# Side-chain substitutions in a nanobody designed against Imm1

The target is immunity protein Imm1 from Streptoalloteichus, possibly a single domain of it.

Target sequence: MTYALDVYYYRHDDADSDEPTIVRTRAELDSLIDYIASHEQPNPPVLYARERPRRGRRQRPDHQLTFDLSAAADVGALAYLGEDPDEPGENATGAWVTHTELPVGDAPPLYLDKHVPYQFPTSSALPLERVRAALHEFMTTGQRPRCVQWQDWVRS

Starting nanobody, numbered sequentially like the target: DVQLVESGGGLVNPGGSLRLSCAASGRYVSSNSMGWFRQAPGKEREFVVAINSRGSKNDAVSLEGRFTISRDNAKNTVYLQINSLRPEDTAVYYCASSEFQHWMVFFNTKFVDYWGQGTLVTVSS

Predicted complex (target, then binder):
């Protein structure tokens, strides 16, 4: 079972659109990742799994996945906002960023937000192939990917 | 519907301090994430600082710790203490809130549920 993804990112030919791109297949996801890797993003892309339930009075998504990457350095990092897997329940919301004990040396800064700015910790930077695998798992499960390690997000 | 009302803006000298308030209706502040944003003339709105319902705080690194958020649940009010004011801090300051319990939501304004109307802070140059 897979999820369709709403993806918010910057496109050269439609920079002002507030409408997401809907990704329904693995091939479409790979094409979108390749586009993002080859086109500078003024802010990191944001993804939602469409079939997940909505929450609150405003019927918002109950989760959010975002990522930043550097194709030149072959690295990326992900952030996940959603239900805490260790304390499931209505009010158990957490935020995590990727983690590795073997960080890529000399990796460029990766950002949660480029305008503030807010950087990922250096320990969040993974080889880009791991980021791609995580994005594919997210499409498959609609949940925080397990194929990568996570740490609680604190200050960068 | 919740209303957020900011107050405390004004004219201050460089190096001075100012405390902004954001009053909310009901018992909203104790149950939600609250944050402050600012918008300088001709610039995009930017994140300043936030606090979640459990008291965990985060601030923009570029502001060098000069901005401190606090919460008074009994008064249903959030405060922004601004110290060592500089001319570049001149902006309209907005209170914001979200039902998500983590301040990271304020990096995606689609998760912001309510905005105040703003209060102007002017730092003389």
């Amino acid at each position: 079972m897979t999820y369709a993804l709403d993806v918010y990112y910057y496109r050269h030919d439609d920079a002002d659109s507030d409408e997401p791109t809907i990704v329904r297949t693995r091939a479409e996801l790979d094409s979108l990742i390749d586009y993002i890797a080859s086109h500078e993003q003024p802010n990191p892309p944001v993804l939602y799994a469409r079939e997940r339930p909505r929450r609150g009075r405003r019927q918002r998504p109950d989760h959010q996945l975002t990522f930043d990457l550097s194709a030149a350095a072959d690295v990326g990092a992900l952030a996940y906002l959603g239900e805490d897997p260790d304390e499931p329940g209505e009010n158990a919301t957490g935020a995590w960023v990727t983690h590795t004990e073997l960080p890529v040396g000399d990796a460029p800064p990766l950002y949660l937000d480029k305008h503030v700015p807010y950087q990922f910790p250096t320990s969040s930077a993974l080889p880009l192939e791991r980021v791609r695998a995580a994005l594919h798992e997210f499409m498959t499960t609609g949940q925080r990917p397990r194929c990568v390690q996570w740490q609680d997000w604190v200050r960068s | 519907d919740v209303q957020l009302v900011e107050s405390g803006g004004g004219l201050v000298n460089p190096g001075g301090s100012l405390r902004l308030s954001c009053a909310a209706s009901g018992r909203y502040v104790s149950s939600n994430s609250m944050g402050w944003f600012r918008q300088a003339p001709g610039k995009e709105r930017e994140f300043v600082v936030a606090i979640n319902s459990r008291g965990s705080k985060n601030d923009a690194v570029s502001l060098e710790g000069r901005f401190t958020i606090s919460r008074d649940n009994a008064k249903n009010t959030v405060y922004l203490q601004i110290n060592s004011l500089r001319p570049e801090d001149t902006a309209v300051y907005y209170c914001a809130s979200s039902e998500f319990q983590h301040w990271m939501v304020f990096f995606n304004t689609k998760f912001v549920d309510y905005w105040g109307q703003g209060t102007l802070v002017t730092v003389s140059s």

All structures and effects described here are computational predictions, untested by experiment.

## 1. F107→G, T109→K and F111→M

Relative to the starting nanobody, the first parent sequence, F107→G, T109→K and F111→M in CDR3 leave the predicted association about the same. Neither sequence docks reliably, so no contacts can be compared, and the parent is retained.

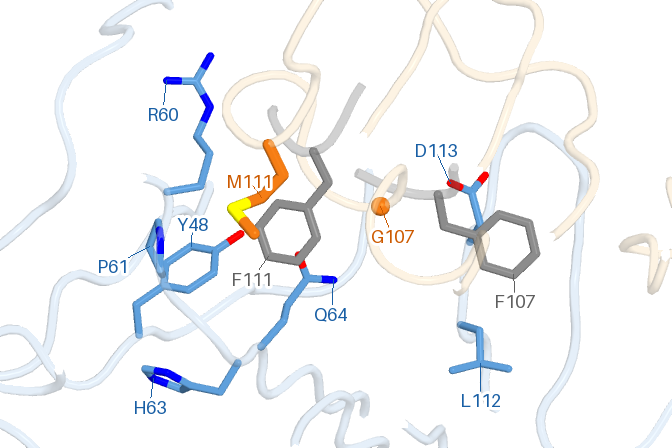
F111→M and F107→G with target Y48, P61 and D113, showing old side chains in gray, new in orange and target residues in blue. Each close-up shows one of several predicted models, with close polar atoms joined by dashes; only those that persist from model to model count as bonds in the text.

## 2. K57→Y, W103→M and F107→M

The model estimates that K57→Y in CDR2, with W103→M and F107→M in CDR3, diminishes binding. Two aromatic rings give way to flexible chains, but without a dependable pose the cause is unresolved. The variant is dropped.

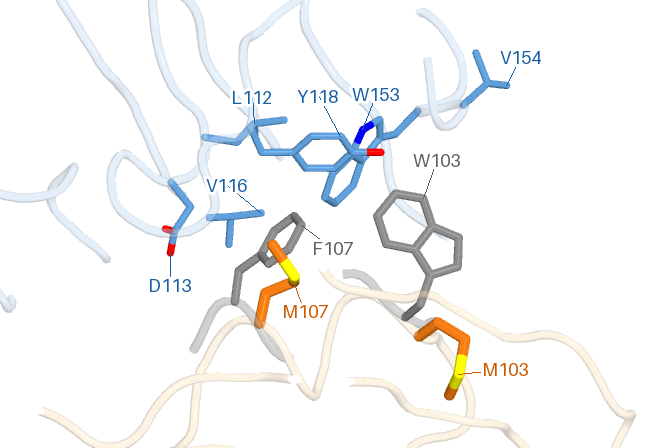
F107→M and W103→M with target L112, Y118 and W153.

## 3. M104→L, V105→G and F106→Q

Placed in the parent's CDR3, M104→L, V105→G and F106→Q shift predicted binding unfavorably. The segment becomes less hydrophobic, but its placement remains too uncertain to explain the loss. None is kept.

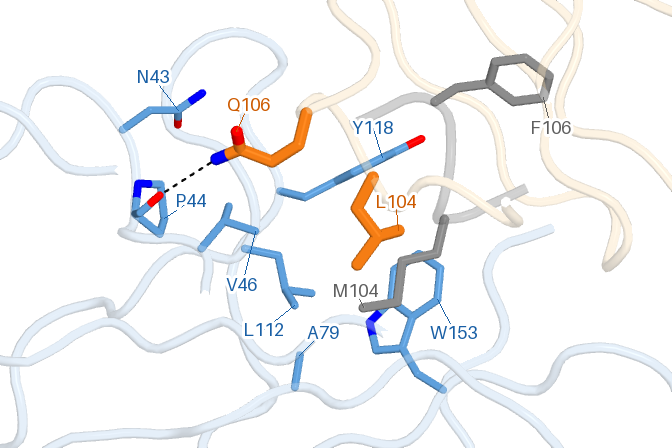
M104→L and F106→Q with target N43, V46 and L112.

## 4. N58→A

In terms of predicted binding, N58→A in CDR2 is an improvement, and it enters the parent sequence. A credible pose now emerges, although the alanine makes no persistent contact. Removing the polar amide may help indirectly, by letting CDR2 settle near the target.

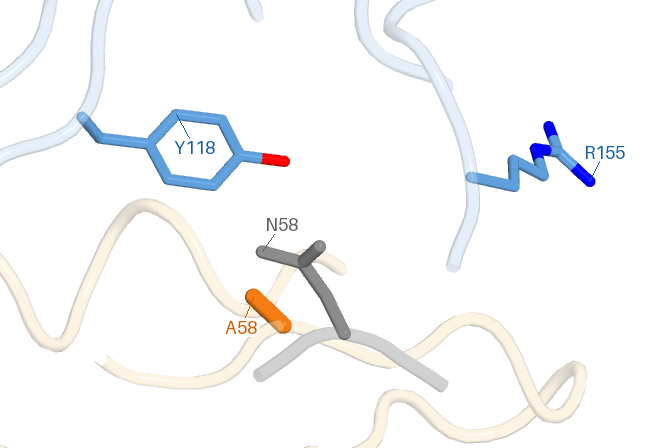
N58→A with target Y118 and R155.

## 5. F107→G

Relative to the parent, F107→G greatly weakens the predicted association and is rejected. The CDR3 phenylalanine rests against target D113, V116 and Y118, whereas glycine leaves no reliable pose. In this sequence, the ring probably anchors the loop.

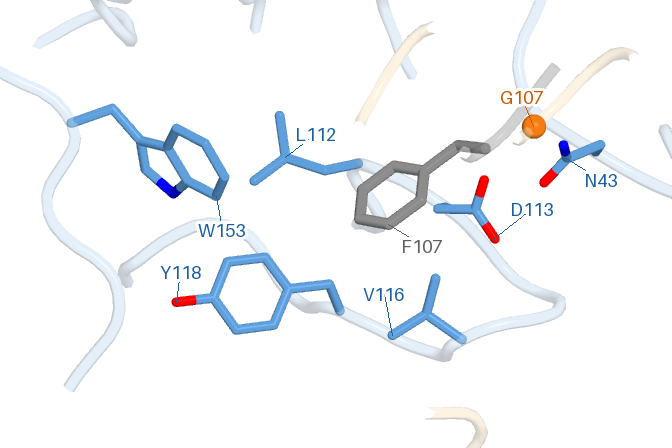
F107→G with target D113, V116 and Y118.

## 6. F111→M

The model estimates that F111→M in CDR3 boosts binding, and it is carried forward. Phenylalanine lies against target Y48, R60 and P61. Methionine keeps P61, reaches Q64 and makes a backbone hydrogen bond to target R55, while binder F100 gains target T93. A flexible hydrophobic chain may fit this site better than a rigid ring.

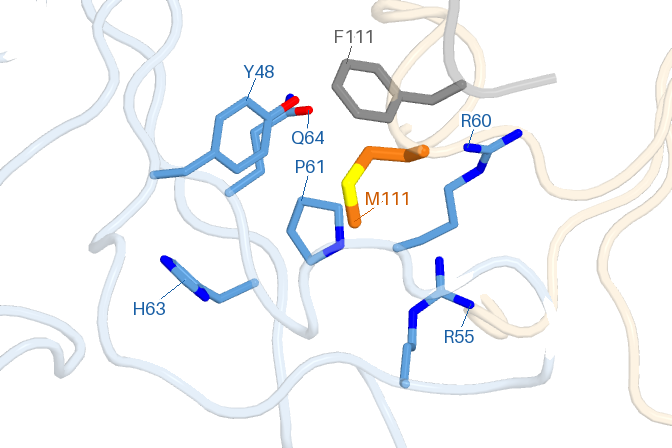
F111→M with target R55, P61 and Q64.

## 7. F106→Q

Introduced into the parent, F106→Q shifts predicted binding very unfavorably and is discarded. This CDR3 phenylalanine has no lasting target contact, yet with glutamine the pose becomes uncertain. The contacts do not explain the loss.

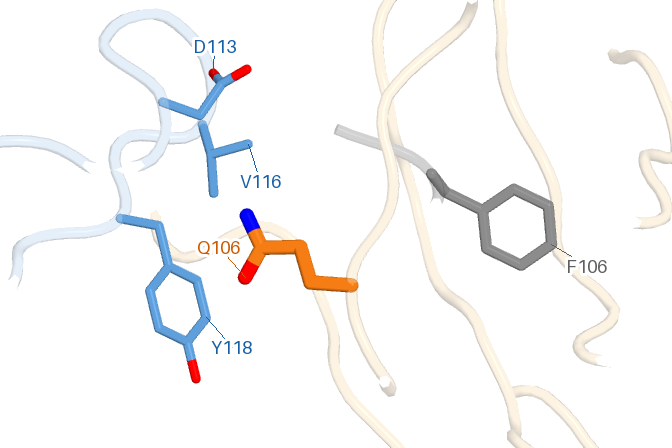
F106→Q, overlaid on the earlier pose, with target D113, V116 and Y118.

## 8. K57→T, M104→L and V105→G

For predicted binding, combining K57→T, M104→L and V105→G is a large step backward, and the parent stands. In the parent, binder K57 makes no sustained contact and V105 only grazes target L81, but M104 nestles among target L81, A95, L112 and W153. The variant has no dependable pose. Branched leucine may suit that hydrophobic patch poorly, though its effect is not isolated.

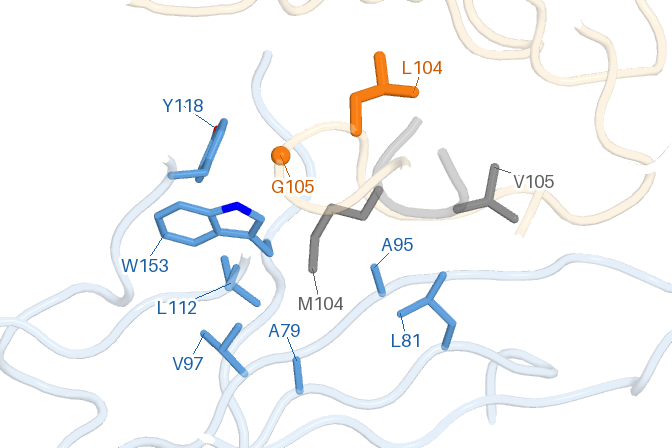
M104→L and V105→G, overlaid on the earlier pose, with target L81, L112 and W153.

## 9. H102→I

Compared with the parent, H102→I in CDR3 weakens the predicted association and is not adopted. Histidine contacts target A95, W153 and V154; isoleucine keeps A95 but otherwise meets L81, G94 and S156. Binder V61 gains target V116, while binder M104 loses target L112. The flat ring may seat the loop beside W153 better than a branched chain does.

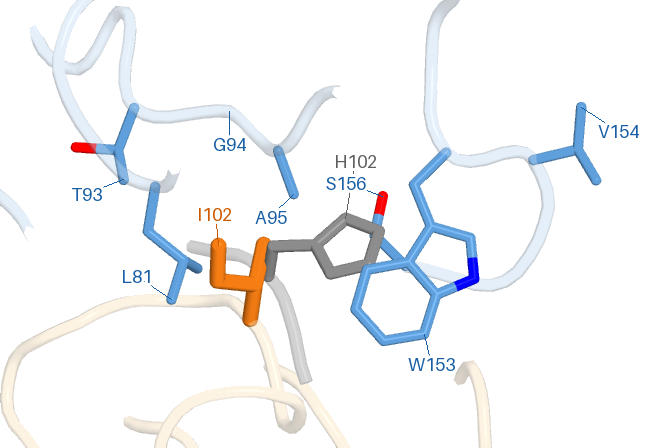
H102→I with target L81, A95 and W153.

## 10. F107→W

The model estimates that F107→W sharply diminishes binding, so phenylalanine stays. Its packing against target D113, V116 and Y118 gives way to an uncertain pose. The larger indole may not fit this arrangement of the loop.

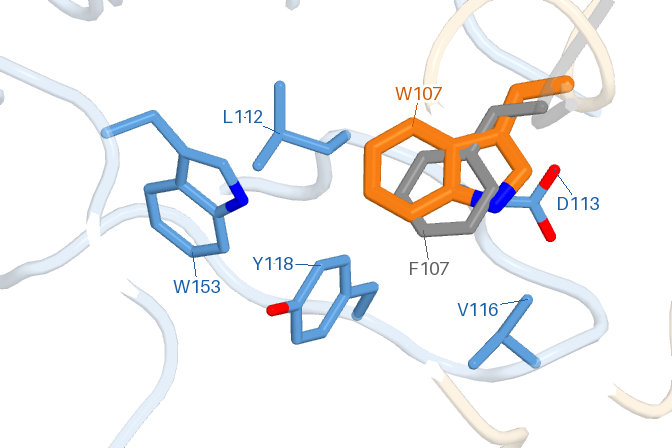
F107→W with target D113, V116 and Y118.

## 11. S56→I, F100→Y and F107→Y

Together, S56→I, F100→Y and F107→Y move predicted binding strongly downward, and all are dropped. Binder S56 in CDR2 has no stable contact, but F100 sits among target R55, D62, L81, G82 and T93, and F107 against target D113, V116 and Y118. The variant no longer docks reliably. Either added hydroxyl could be costly to bury, but the substitutions cannot be separated.

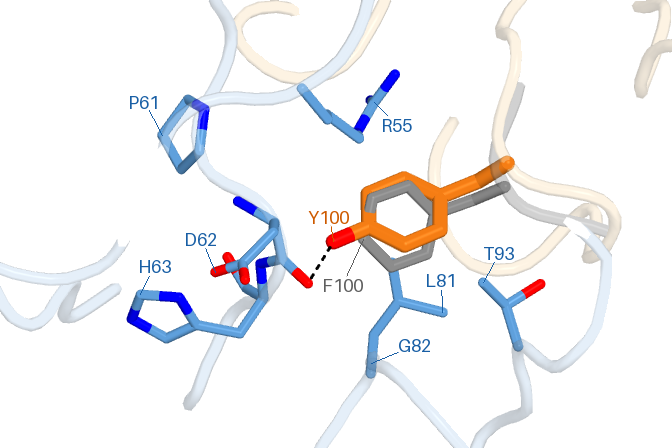
F100→Y with target D62, L81 and T93.

## 12. Q101→R, D113→N and Y114→L

In predicted binding, Q101→R, D113→N and Y114→L in CDR3 are a step backward and are not retained. Arginine trades glutamine's backbone hydrogen bond to target T93 for glancing contacts with E90, N91 and T93. Neutralizing binder D113 removes its salt bridge to target R55 and its backbone hydrogen bond to target R58. Leucine loses tyrosine's packing against that R58, and binder F100 loses target R55. A more positive binder plausibly suits this arginine-rich loop less well.

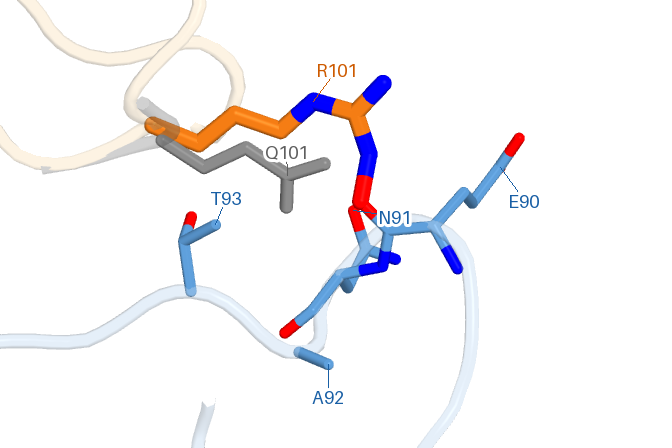
Q101→R with target E90, N91 and T93.

## 13. S98→G

Against the parent, S98→G in CDR3 weakens the predicted association, and serine is kept. Its light touch on target R55 disappears, as does the contact between binder M104 and target L112. This more distant loss suggests that glycine loosens the loop from its base.

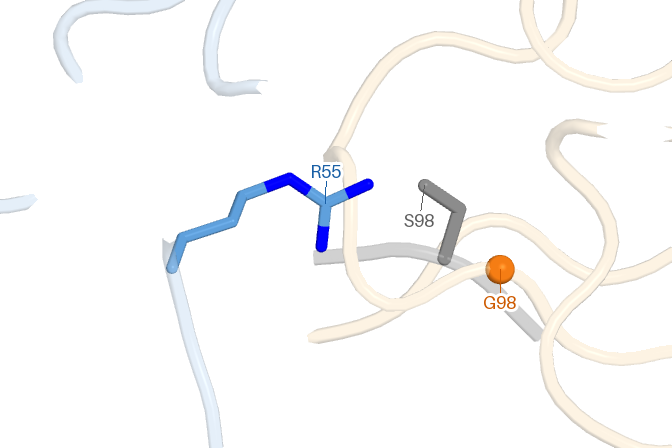
S98→G with target R55.

## 14. R54→G, F106→Q and V112→I

The model estimates that R54→G, F106→Q and V112→I boost binding, and this variant becomes the parent. The pose shifts. Q106, where phenylalanine had no steady partner, hydrogen-bonds to target N43 and the backbones of P44 and L112, and lies against target V46 and D113. G54 in CDR2 gives up a marginal contact with target E87, and the backbone hydrogen bond of binder position 112 moves from target R60 to R58.

Binder V61 now bonds backbone to backbone with target H115, and binder V105 reaches target L112. Binder F100 exchanges target R55 and D62 for R60, while binder F47 loses target V116. Since F106→Q alone was unfavorable, glutamine apparently needs the accompanying changes.

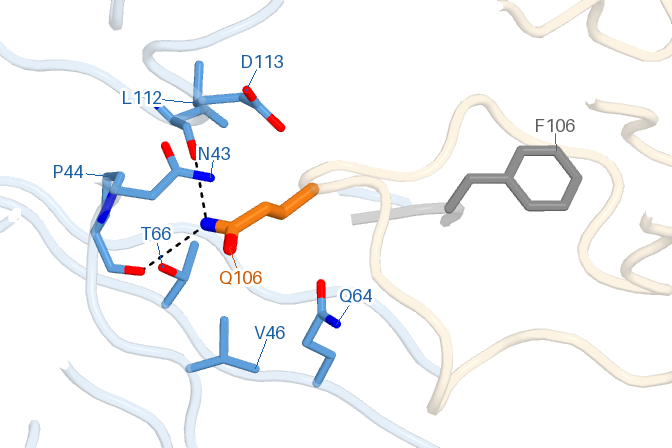
F106→Q, with the old binder overlaid on the new pose, beside target N43, P44 and L112.

## 15. A58→H, F100→V and F107→I

Placed in the parent, A58→H, F100→V and F107→I shift predicted binding unfavorably and are discarded. Histidine loses alanine's faint contacts with target V116 and Y118. Valine only brushes target L81, where phenylalanine covered R60, L81, G82 and T93. Isoleucine leaves target V116 and Y118 and merely skims Q64, and binder Q106 loses its bond to target P44. Reduced packing is a likely, shared cause.

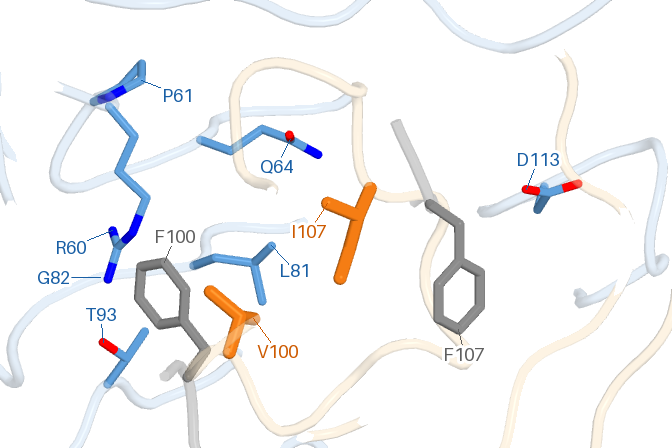
F100→V and F107→I with target Q64, L81 and T93.

## 16. N52→S, V105→G and F107→G

In terms of predicted binding, N52→S, V105→G and F107→G are a large improvement, and all enter the parent. Position 52 in CDR2 has no persistent contact before or after. Binder V105 lay against target T66, A79, L81 and L112, whereas glycine lightly touches D113 and Y118. G107 replaces the ring's packing against target V116 and Y118 with a backbone hydrogen bond to target D113.

Binder F47 and A58 now rest on target V116 and Y118 respectively, and binder M104 gains a backbone hydrogen bond to Y118. Binder Q106 gives up its bonds to target N43, P44 and L112. The glycines may let CDR3 refold and admit other residues to the ring's former site. Both appeared in unfavorable variants earlier, so any benefit seems to depend on context.

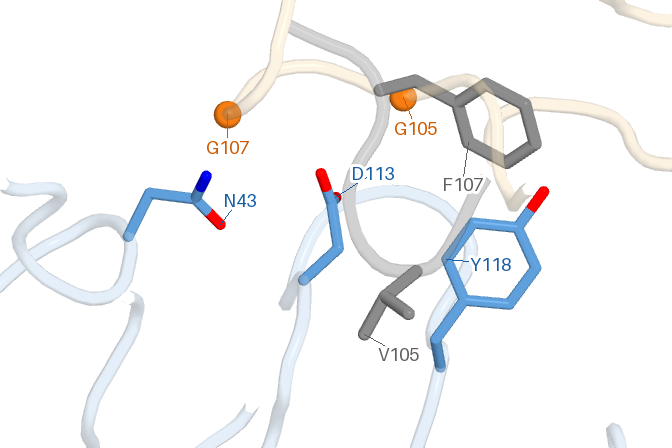
V105→G and F107→G, with the old binder overlaid on the new pose, beside target N43, D113 and Y118.

## 17. A58→F, G105→V and Y114→G

Relative to the parent, A58→F, G105→V and Y114→G greatly weaken the predicted association and are rejected. F58 extends alanine's contact with target Y118 to V116 and R155, V105 moves from target D113 and Y118 to W153, and position 114 still only grazes target R58. Binder N108 gains a hydrogen bond to target Y48, but binder E44 approaches the like-charged target D18. Binder W103 and M104 both lose their hold on target Y118, suggesting that added bulk displaces CDR3.

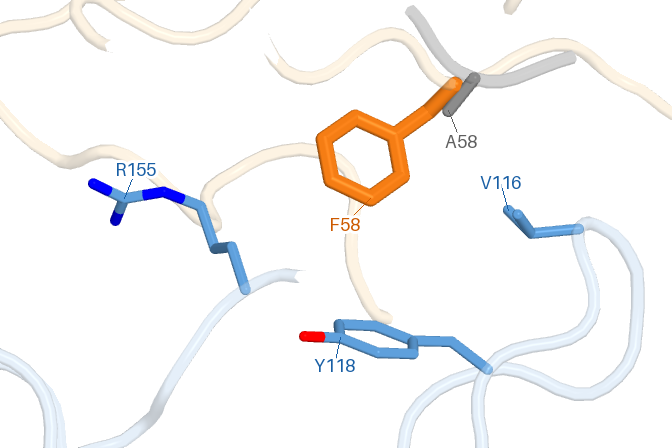
A58→F with target V116, Y118 and R155.

## What the predictions favor against Imm1

Variant 16 is the best design, with a confidently modelled interface and far better predicted binding than the start. It carries N52→S, R54→G, N58→A, V105→G, F106→Q, F107→G, F111→M and V112→I.

Final sequence: DVQLVESGGGLVNPGGSLRLSCAASGRYVSSNSMGWFRQAPGKEREFVVAISSGGSKADAVSLEGRFTISRDNAKNTVYLQINSLRPEDTAVYYCASSEFQHWMGQGNTKMIDYWGQGTLVTVSS

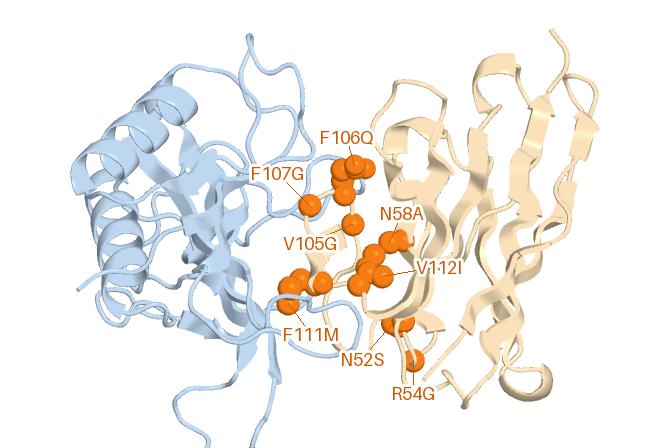
The final complex, with the target in pale blue, the binder in pale orange and side chains that differ from the start as orange spheres.

The predictions favor an interface carried mainly by CDR3. Binder W103 supplies a large aromatic to the hydrophobic patch of target L81, A95, L112, Y118 and W153. It is flanked by the rings of F100, against target R60 and T93, and H102, against target A95. Flexible M111 suits target P61, H63 and Q64, and an acid at binder 113 pairs with target R60.

Around target D113 to Y118, the models favor close approach, with backbone hydrogen bonds from binder V61, M104, Q106 and G107, and small residues at binder 58, 105 and 107. The glycines and Q106 are supported only in combination with other changes.

The predictions argue against isoleucine at binder 102, glycine at 98 and tryptophan at 107. On weaker evidence from combined substitutions, they also disfavor bulk at 58, replacing F100 or M104, and removing the negative charge that faces the target's arginine-rich loop.